Nanobody mutations against a BlaI/MecI/CopY family regulator

The target was a BlaI/MecI/CopY family transcriptional regulator from Caldiarchaeum subterraneum.

Target sequence: MTTAKIKINIGNVTVEIEAPVDKIEEAVKNTIAAIRSTEPTAPTQPQTQTRKPITCKKAVEDLLADGWLQTGRTLAEVVSELERRGFLYDTTAVAHVLLDLVREGKLERVGEPRRYIYLAKKTPATQRLEENSTR

Starting nanobody (VHH), numbered sequentially along the chain: EVQLVESGGGLVQPGGSLTLSCAASGSTSNIFGMAWYRQAPGKKRELVAGIVNDAPPNYMDSVKGRFTISRDNAKNSVYLQMNSLRAEDTAVYYCTARRLTRSGASAEDYWGQGTLVTVSS

Predicted starting complex, target first:
Amino acid sequence: MTTAKIKINIGNVTVEIEAPVDKIEEAVKNTIAAIRSTEPTAPTQPQTQTRKPITCKKAVEDLLADGWLQTGRTLAEVVSELERRGFLYDTTAVAHVLLDLVREGKLERVGEPRRYIYLAKKTPATQRLEENSTR
Amino acid sequence: EVQLVESGGGLVQPGGSLTLSCAASGSTSNIFGMAWYRQAPGKKRELVAGIVNDAPPNYMDSVKGRFTISRDNAKNSVYLQMNSLRAEDTAVYYCTARRLTRSGASAEDYWGQGTLVTVSS
């Protein structure tokens, strides 16, 4: 009677298998399959549950409303902060939104290409009057 | 590496004034913004005032008209003039600096040790 012992490392999981040599291949295949079927505990997204979808523009406008953009942020920082809040948008989409907000006078863009900093512009008079009254 | 040293905190009566100073030293060449944050006991840290490049300064609503931030680029320093102080202004005030990485793709935050402002009658 002959047995073989195999140690398998997959990601953070280490599994040791001992089986007869004529069955070791099957045991390994079953183990790998089991690990794979659980490893991407594919999830119901672990982030925010069933949030209402919001547009990239709305998400960036929320950062602006929160005052997070008052100290100047890079594009990468904006993308990372949105991700921290549970929103994953393409970097190009975020960049277009930031430029749209600059054109609308809500943001100012300073610096050089690839080194742009986006910061909140002072409150536009028309927006401030309407926003204050509807809260 | 950037070091920030605050000064000017202290005890003051309501209605009084203080000027906070913060000097930056070290690798200051890519600092694009400086700001003051404060944290009162039991409260979250909040932005008080900030300056980014040559843009107009930013202030939190509760300090507008009472506080003035200014920057001396030659000395790599930022100042916060605090007038008409109230008990609610009592906090540890932190100077911060934001520095672009060499690539310009990201930024780094630097923080001072903080200076205590106490407004007490």

All structures and binding outcomes here were computed, and none was measured in an experiment.

Val52→His, in the binder's CDR2, was predicted to impair binding relative to the starting design, the initial baseline. Valine had rested against the target's Thr71 and Leu119, and the mutant could not be placed reliably. A larger, more polar ring probably fitted that spot poorly.

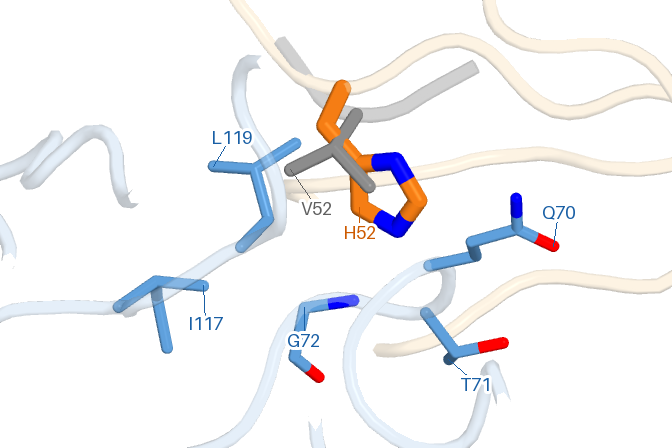
Binder Val52→His, with the old side chain gray, the new one orange, and target Gln70, Thr71, Gly72, Ile117 and Leu119 blue. Each close-up shows one of several predicted models, with close polar atoms joined by dashes; the text counts only contacts that most of the models share.

With Phe32→Leu in CDR1, predicted affinity was far lower. The phenyl ring had lain against target Gly72 and Ile117, and no convincing complex emerged without it. Glycine leaves its backbone accessible to a flat ring, which branched leucine may have been unable to imitate despite being hydrophobic.

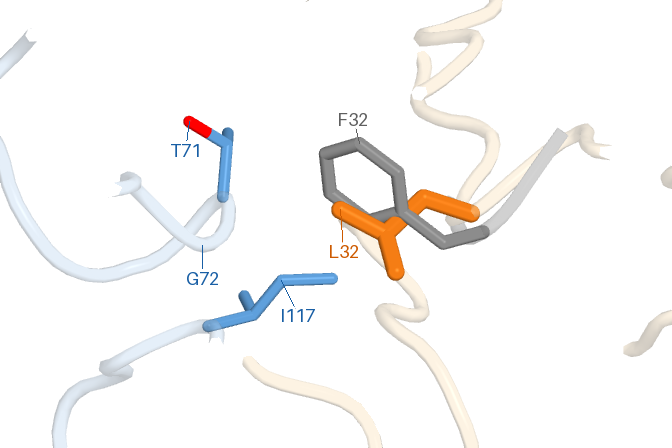
Binder Phe32→Leu, overlaid on the baseline pose beside target Thr71, Gly72 and Ile117.

A mutant combining Ala55→Asn and Asn58→Thr in CDR2 with Gly104→Trp in CDR3 was expected to be a much weaker binder. Asn58 had packed against target Gln70 and hydrogen-bonded to its backbone, while Ala55 and Gly104 had only grazed the target. The mutant's binding mode was uncertain, and no single mutation could be blamed.

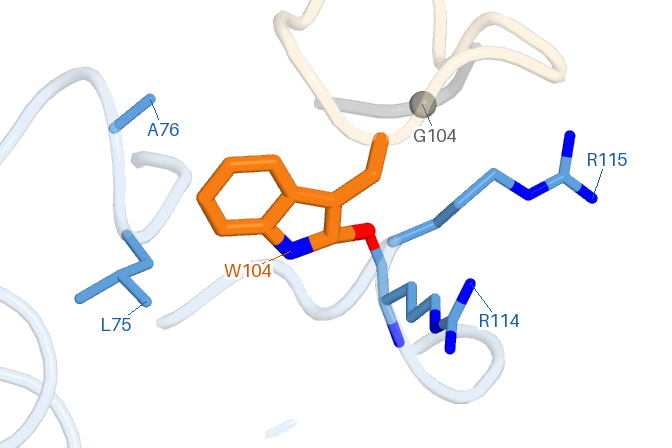
Binder Gly104→Trp near target Leu75, Ala76, Arg114 and Arg115.

The modelled interface deteriorated sharply with Arg98→His in CDR3. The arginine had hydrogen-bonded to the backbone of target Gly72 and formed a salt bridge with Glu77, while lying against the like-charged Arg73. Histidine, shorter and mostly neutral, presumably could supply neither the reach nor the charge, and it gave no dependable pose.

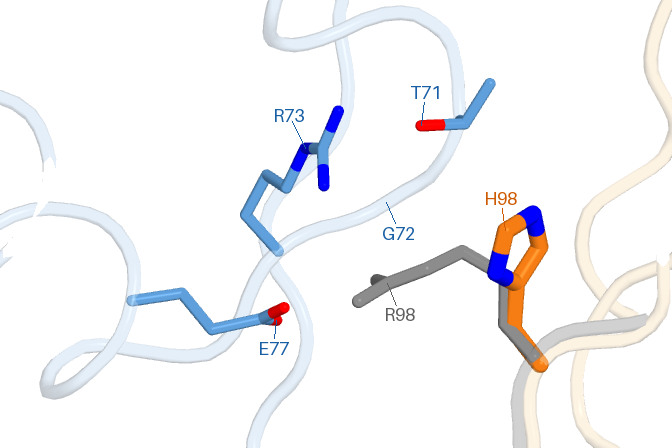
Binder Arg98→His, overlaid on the baseline pose with target Thr71, Gly72, Arg73 and Glu77.

Phe32→Lys in CDR1 was predicted to impair binding severely. The ring's packing on target Gly72 and Ile117 gave way to an unresolved interface. A flexible, charged side chain was probably a poor cover for this largely nonpolar patch.

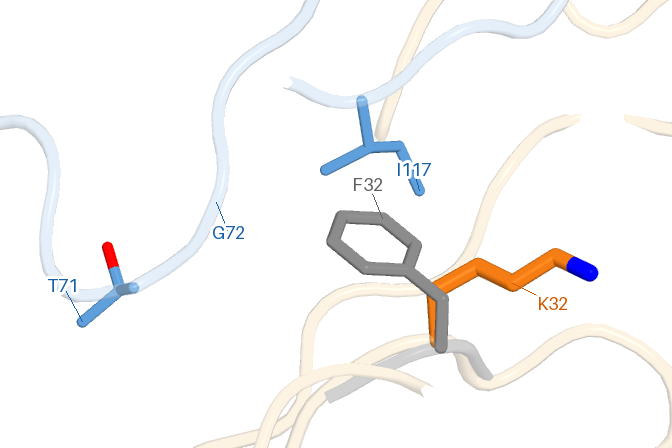
Binder Phe32→Lys, superimposed on the baseline pose near target Thr71, Gly72 and Ile117.

Ala55→Leu in CDR2 raised predicted affinity, and this mutant became the baseline. Alanine had scarcely reached target Glu108 and Leu119, whereas leucine packed against both and against Val110. The longer hydrophobic side chain appeared to fill unused space over the target's strands.

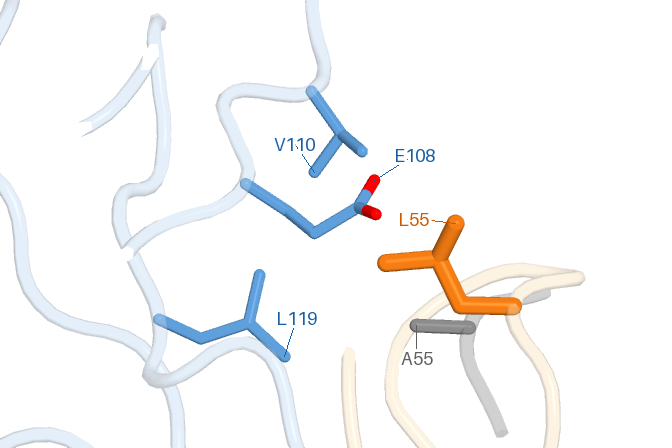
Binder Ala55→Leu with target Glu108, Val110 and Leu119.

On the Leu55 baseline, Phe32→Glu gave a far lower predicted affinity. No trustworthy arrangement replaced the ring's contacts with target Gly72 and Ile117. Since aliphatic, positive and negative replacements had all fared badly, the likely common cause was loss of the ring itself.

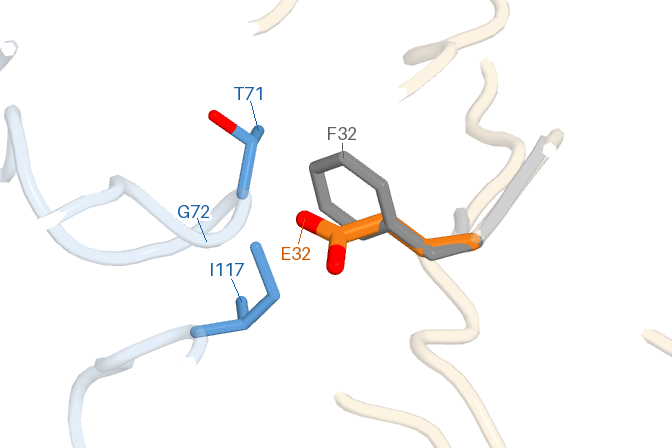
Binder Phe32→Glu, set on the baseline pose alongside target Thr71, Gly72 and Ile117.

Val52→Leu in CDR2 was expected to make a much weaker binder. Valine had contacted target Thr71 and Leu119, but the leucine mutant had no well-defined position. Leucine kept the hydrophobic character and, like histidine, added bulk, suggesting that space here was tight.

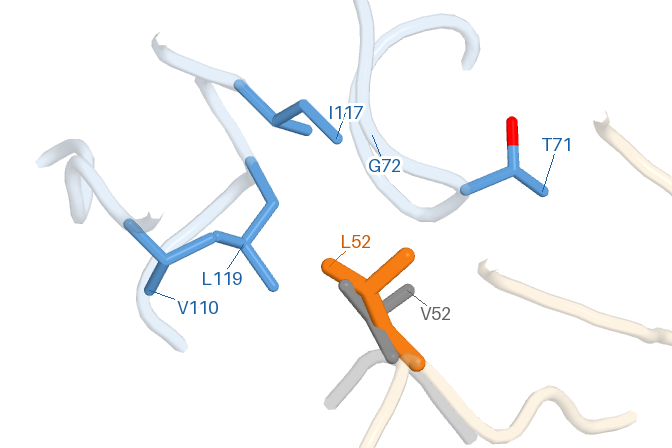
Binder Val52→Leu among target Thr71, Gly72, Val110, Ile117 and Leu119.

Together, the CDR3 mutations Leu100→Ile, Arg102→Thr and Asp109→Ser were predicted to impair binding. Leu100 had packed against target Ile117, while Ile100 leaned on Thr74 and Arg115 instead. Binder position 102 lost its backbone hydrogen bond to target Arg115, and position 109 its faint contact with Arg73. Elsewhere, binder Ala105 lost its backbone bond to target Thr74, and binder Arg98 its packing on Thr71. The loop seemed to have shifted, though the responsible mutation was not isolated.

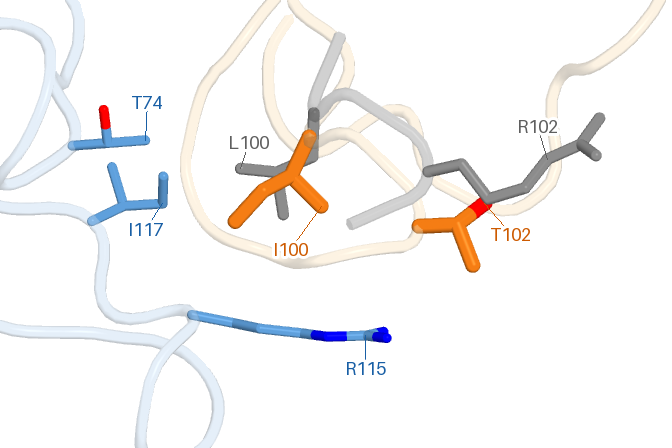
Binder Leu100→Ile and Arg102→Thr with target Thr74, Arg115 and Ile117.

Predicted affinity was lower with Gly104→Tyr in CDR3. Glycine had only skimmed target Thr74, Arg114 and Arg115. Tyrosine packed against Arg115, and the binder's Tyr37 gained contact with target Thr71, but the backbone hydrogen bond from binder Arg102 to Arg115 disappeared. The added packing may not have repaid the disturbance to the loop.

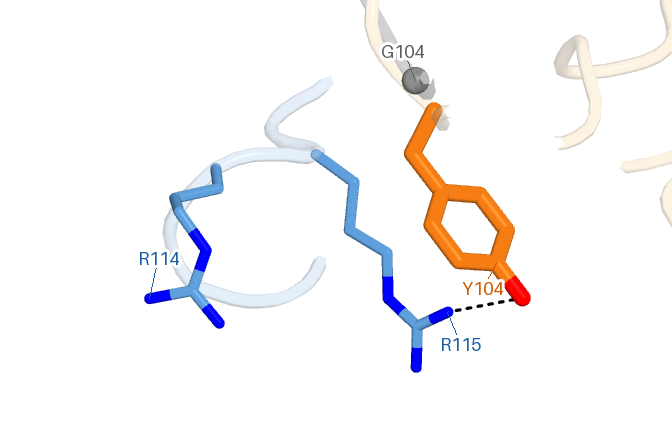
Binder Gly104→Tyr beside target Arg114 and Arg115.

Leu55→Phe in CDR2 left predicted binding essentially unchanged, so leucine stayed. Both side chains covered target Glu108, Val110 and Leu119, and a new backbone hydrogen bond between binder Ser103 and target Arg115 brought no evident benefit. This patch apparently accepted either an aliphatic or an aromatic group.

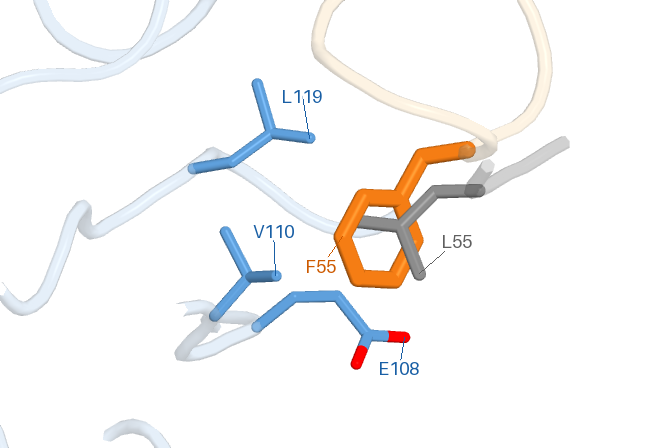
Binder Leu55→Phe with target Glu108, Val110 and Leu119.

Arg98→Asn in CDR3 made the modelled interface deteriorate greatly. Arginine had packed against target Thr71 and Arg73, bonded to the Gly72 backbone and paired with Glu77, whereas the mutant's placement was unreliable. Asparagine can form hydrogen bonds but, like histidine, was probably too short to span these partners.

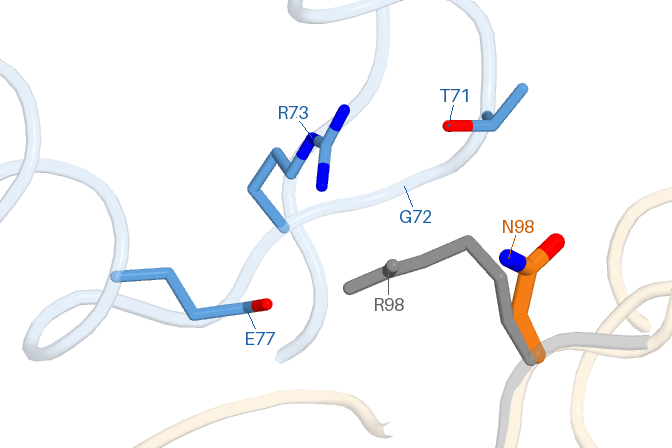
Binder Arg98→Asn, overlaid on the baseline pose near target Thr71, Gly72, Arg73 and Glu77.

The CDR3 mutant Leu100→Asp was expected to be a far weaker binder. Leucine had sat against target Ile117, and aspartate yielded no credible bound structure. Although target Arg115 was nearby, replacing a hydrophobic contact with a carboxylate that prefers water was probably too costly.

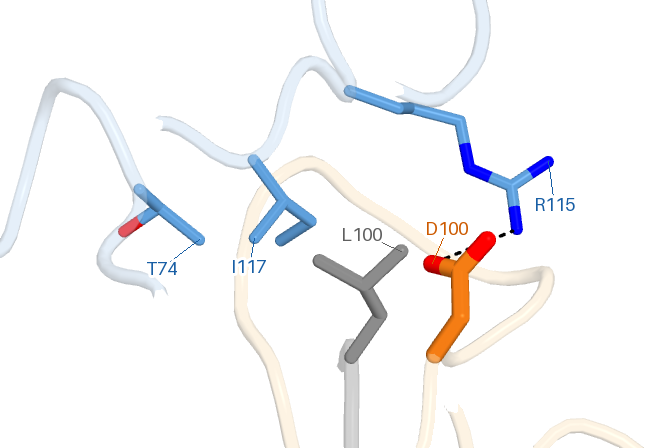
Binder Leu100→Asp near target Thr74, Arg115 and Ile117.

Asn53→Leu and Pro56→Arg in CDR2, with Arg102→Ser in CDR3, made little difference to predicted affinity and were not carried forward. Leu53 turned a marginal contact with target Val110 into packing, while Arg56 lost proline's light touch on target Lys122. Ser102 retained the backbone hydrogen bond to target Arg115, so that bond did not require arginine. Small gains and losses may have cancelled.

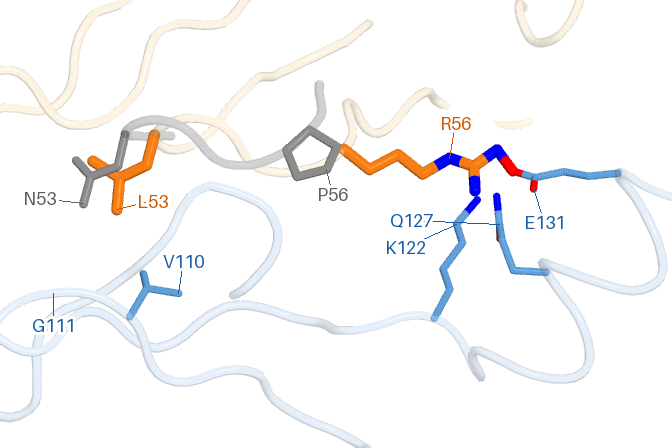
Binder Asn53→Leu and Pro56→Arg with target Val110, Gly111, Lys122, Gln127 and Glu131.

The modelled interface improved with Asn30→Asp and Gly33→Leu in CDR1 plus Ala107→Ser in CDR3, and all three entered the baseline. Asn30, hydrogen-bonded to target Arg115 in the starting design, no longer had a steady contact, whereas Asp30 formed a salt bridge with that arginine. Leu33 packed against target Thr71, where glycine had made no lasting contact. Ser107 bonded to target Glu77 through both backbone and side chain, where alanine had barely reached.

The surrounding contacts changed too. Binder Thr101 gained a backbone hydrogen bond to target Arg115, and binder Ser106 packed against Glu77. Binder Arg98 gained a hydrogen bond to target Thr71 but gave up its packing on Thr71 and Arg73 and its salt bridge with Glu77. The gains apparently outweighed the losses, but the credit could not be divided among the mutations.

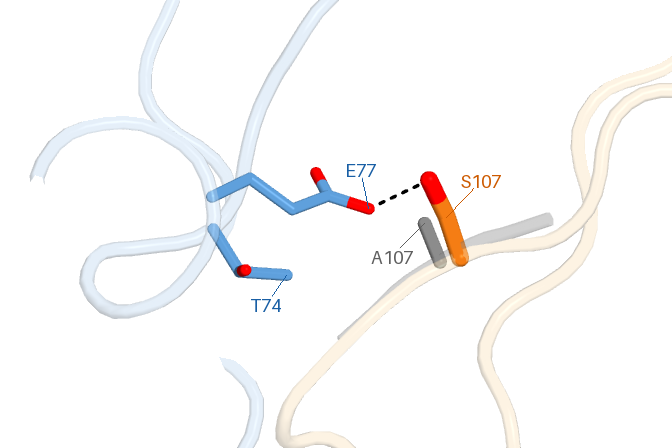
Binder Ala107→Ser beside target Thr74 and Glu77.

Asn58→Asp in CDR2 was predicted to improve binding and was kept. In the preceding baseline, asparagine had only brushed target Gln70 and Lys122. Aspartate hydrogen-bonded to Gln70, packed against Lys122 and formed a salt bridge with it. Because the two side chains are almost the same size, the new negative charge was the likely source of the gain.

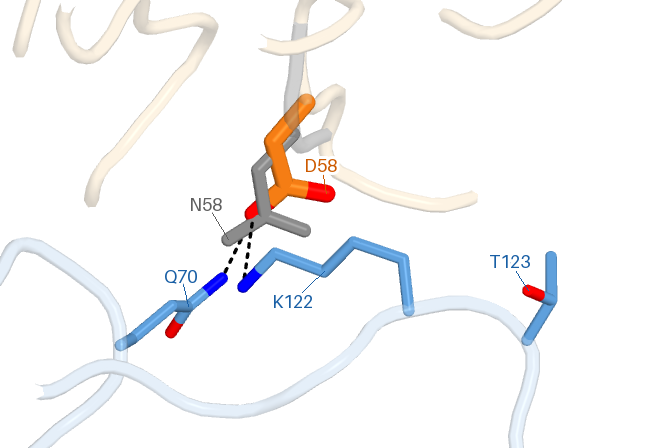
Binder Asn58→Asp with target Gln70, Lys122 and Thr123.

The best design overall carried Asn30→Asp, Gly33→Leu, Ala55→Leu, Asn58→Asp and Ala107→Ser. Its predicted affinity was far higher than that of the starting nanobody, and its interface was modelled with confidence.

Final sequence: EVQLVESGGGLVQPGGSLTLSCAASGSTSDIFLMAWYRQAPGKKRELVAGIVNDLPPDYMDSVKGRFTISRDNAKNSVYLQMNSLRAEDTAVYYCTARRLTRSGASSEDYWGQGTLVTVSS

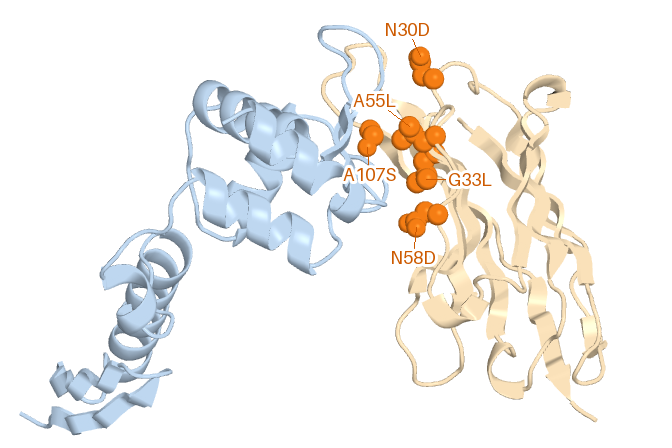
The whole final complex, with the target pale blue, the binder pale orange and the side chains that differ from the start as orange spheres.

The predictions favored a binder that kept Phe32 over target Gly72 and Ile117, a compact Val52 against target Leu119, and a hydrophobic Leu100 against target Ile117. They also favored the long side chain of binder Arg98, whose hydrogen bond to the target's Gly72 backbone persisted even after its salt bridge was gone. The individually supported gains were a larger hydrophobic residue at binder position 55, with leucine and phenylalanine about equal over target Glu108, Val110 and Leu119, and aspartate at position 58 facing target Lys122. Binder Asp30, Leu33 and Ser107 were favored as a set, offering a negative charge to target Arg115, packing to Thr71 and hydrogen bonds to Glu77.

The predictions disfavored nonaromatic replacements at binder position 32, extra bulk at 52, shorter side chains at 98 and an acid at 100. Large aromatics at 104 also looked unhelpful, though only tyrosine was tried alone. The CDR3 backbone hydrogen bonds to target Thr74 and Arg115 appeared worth preserving, since mutants that lost one or both had lower predicted affinity even when they made new packing contacts.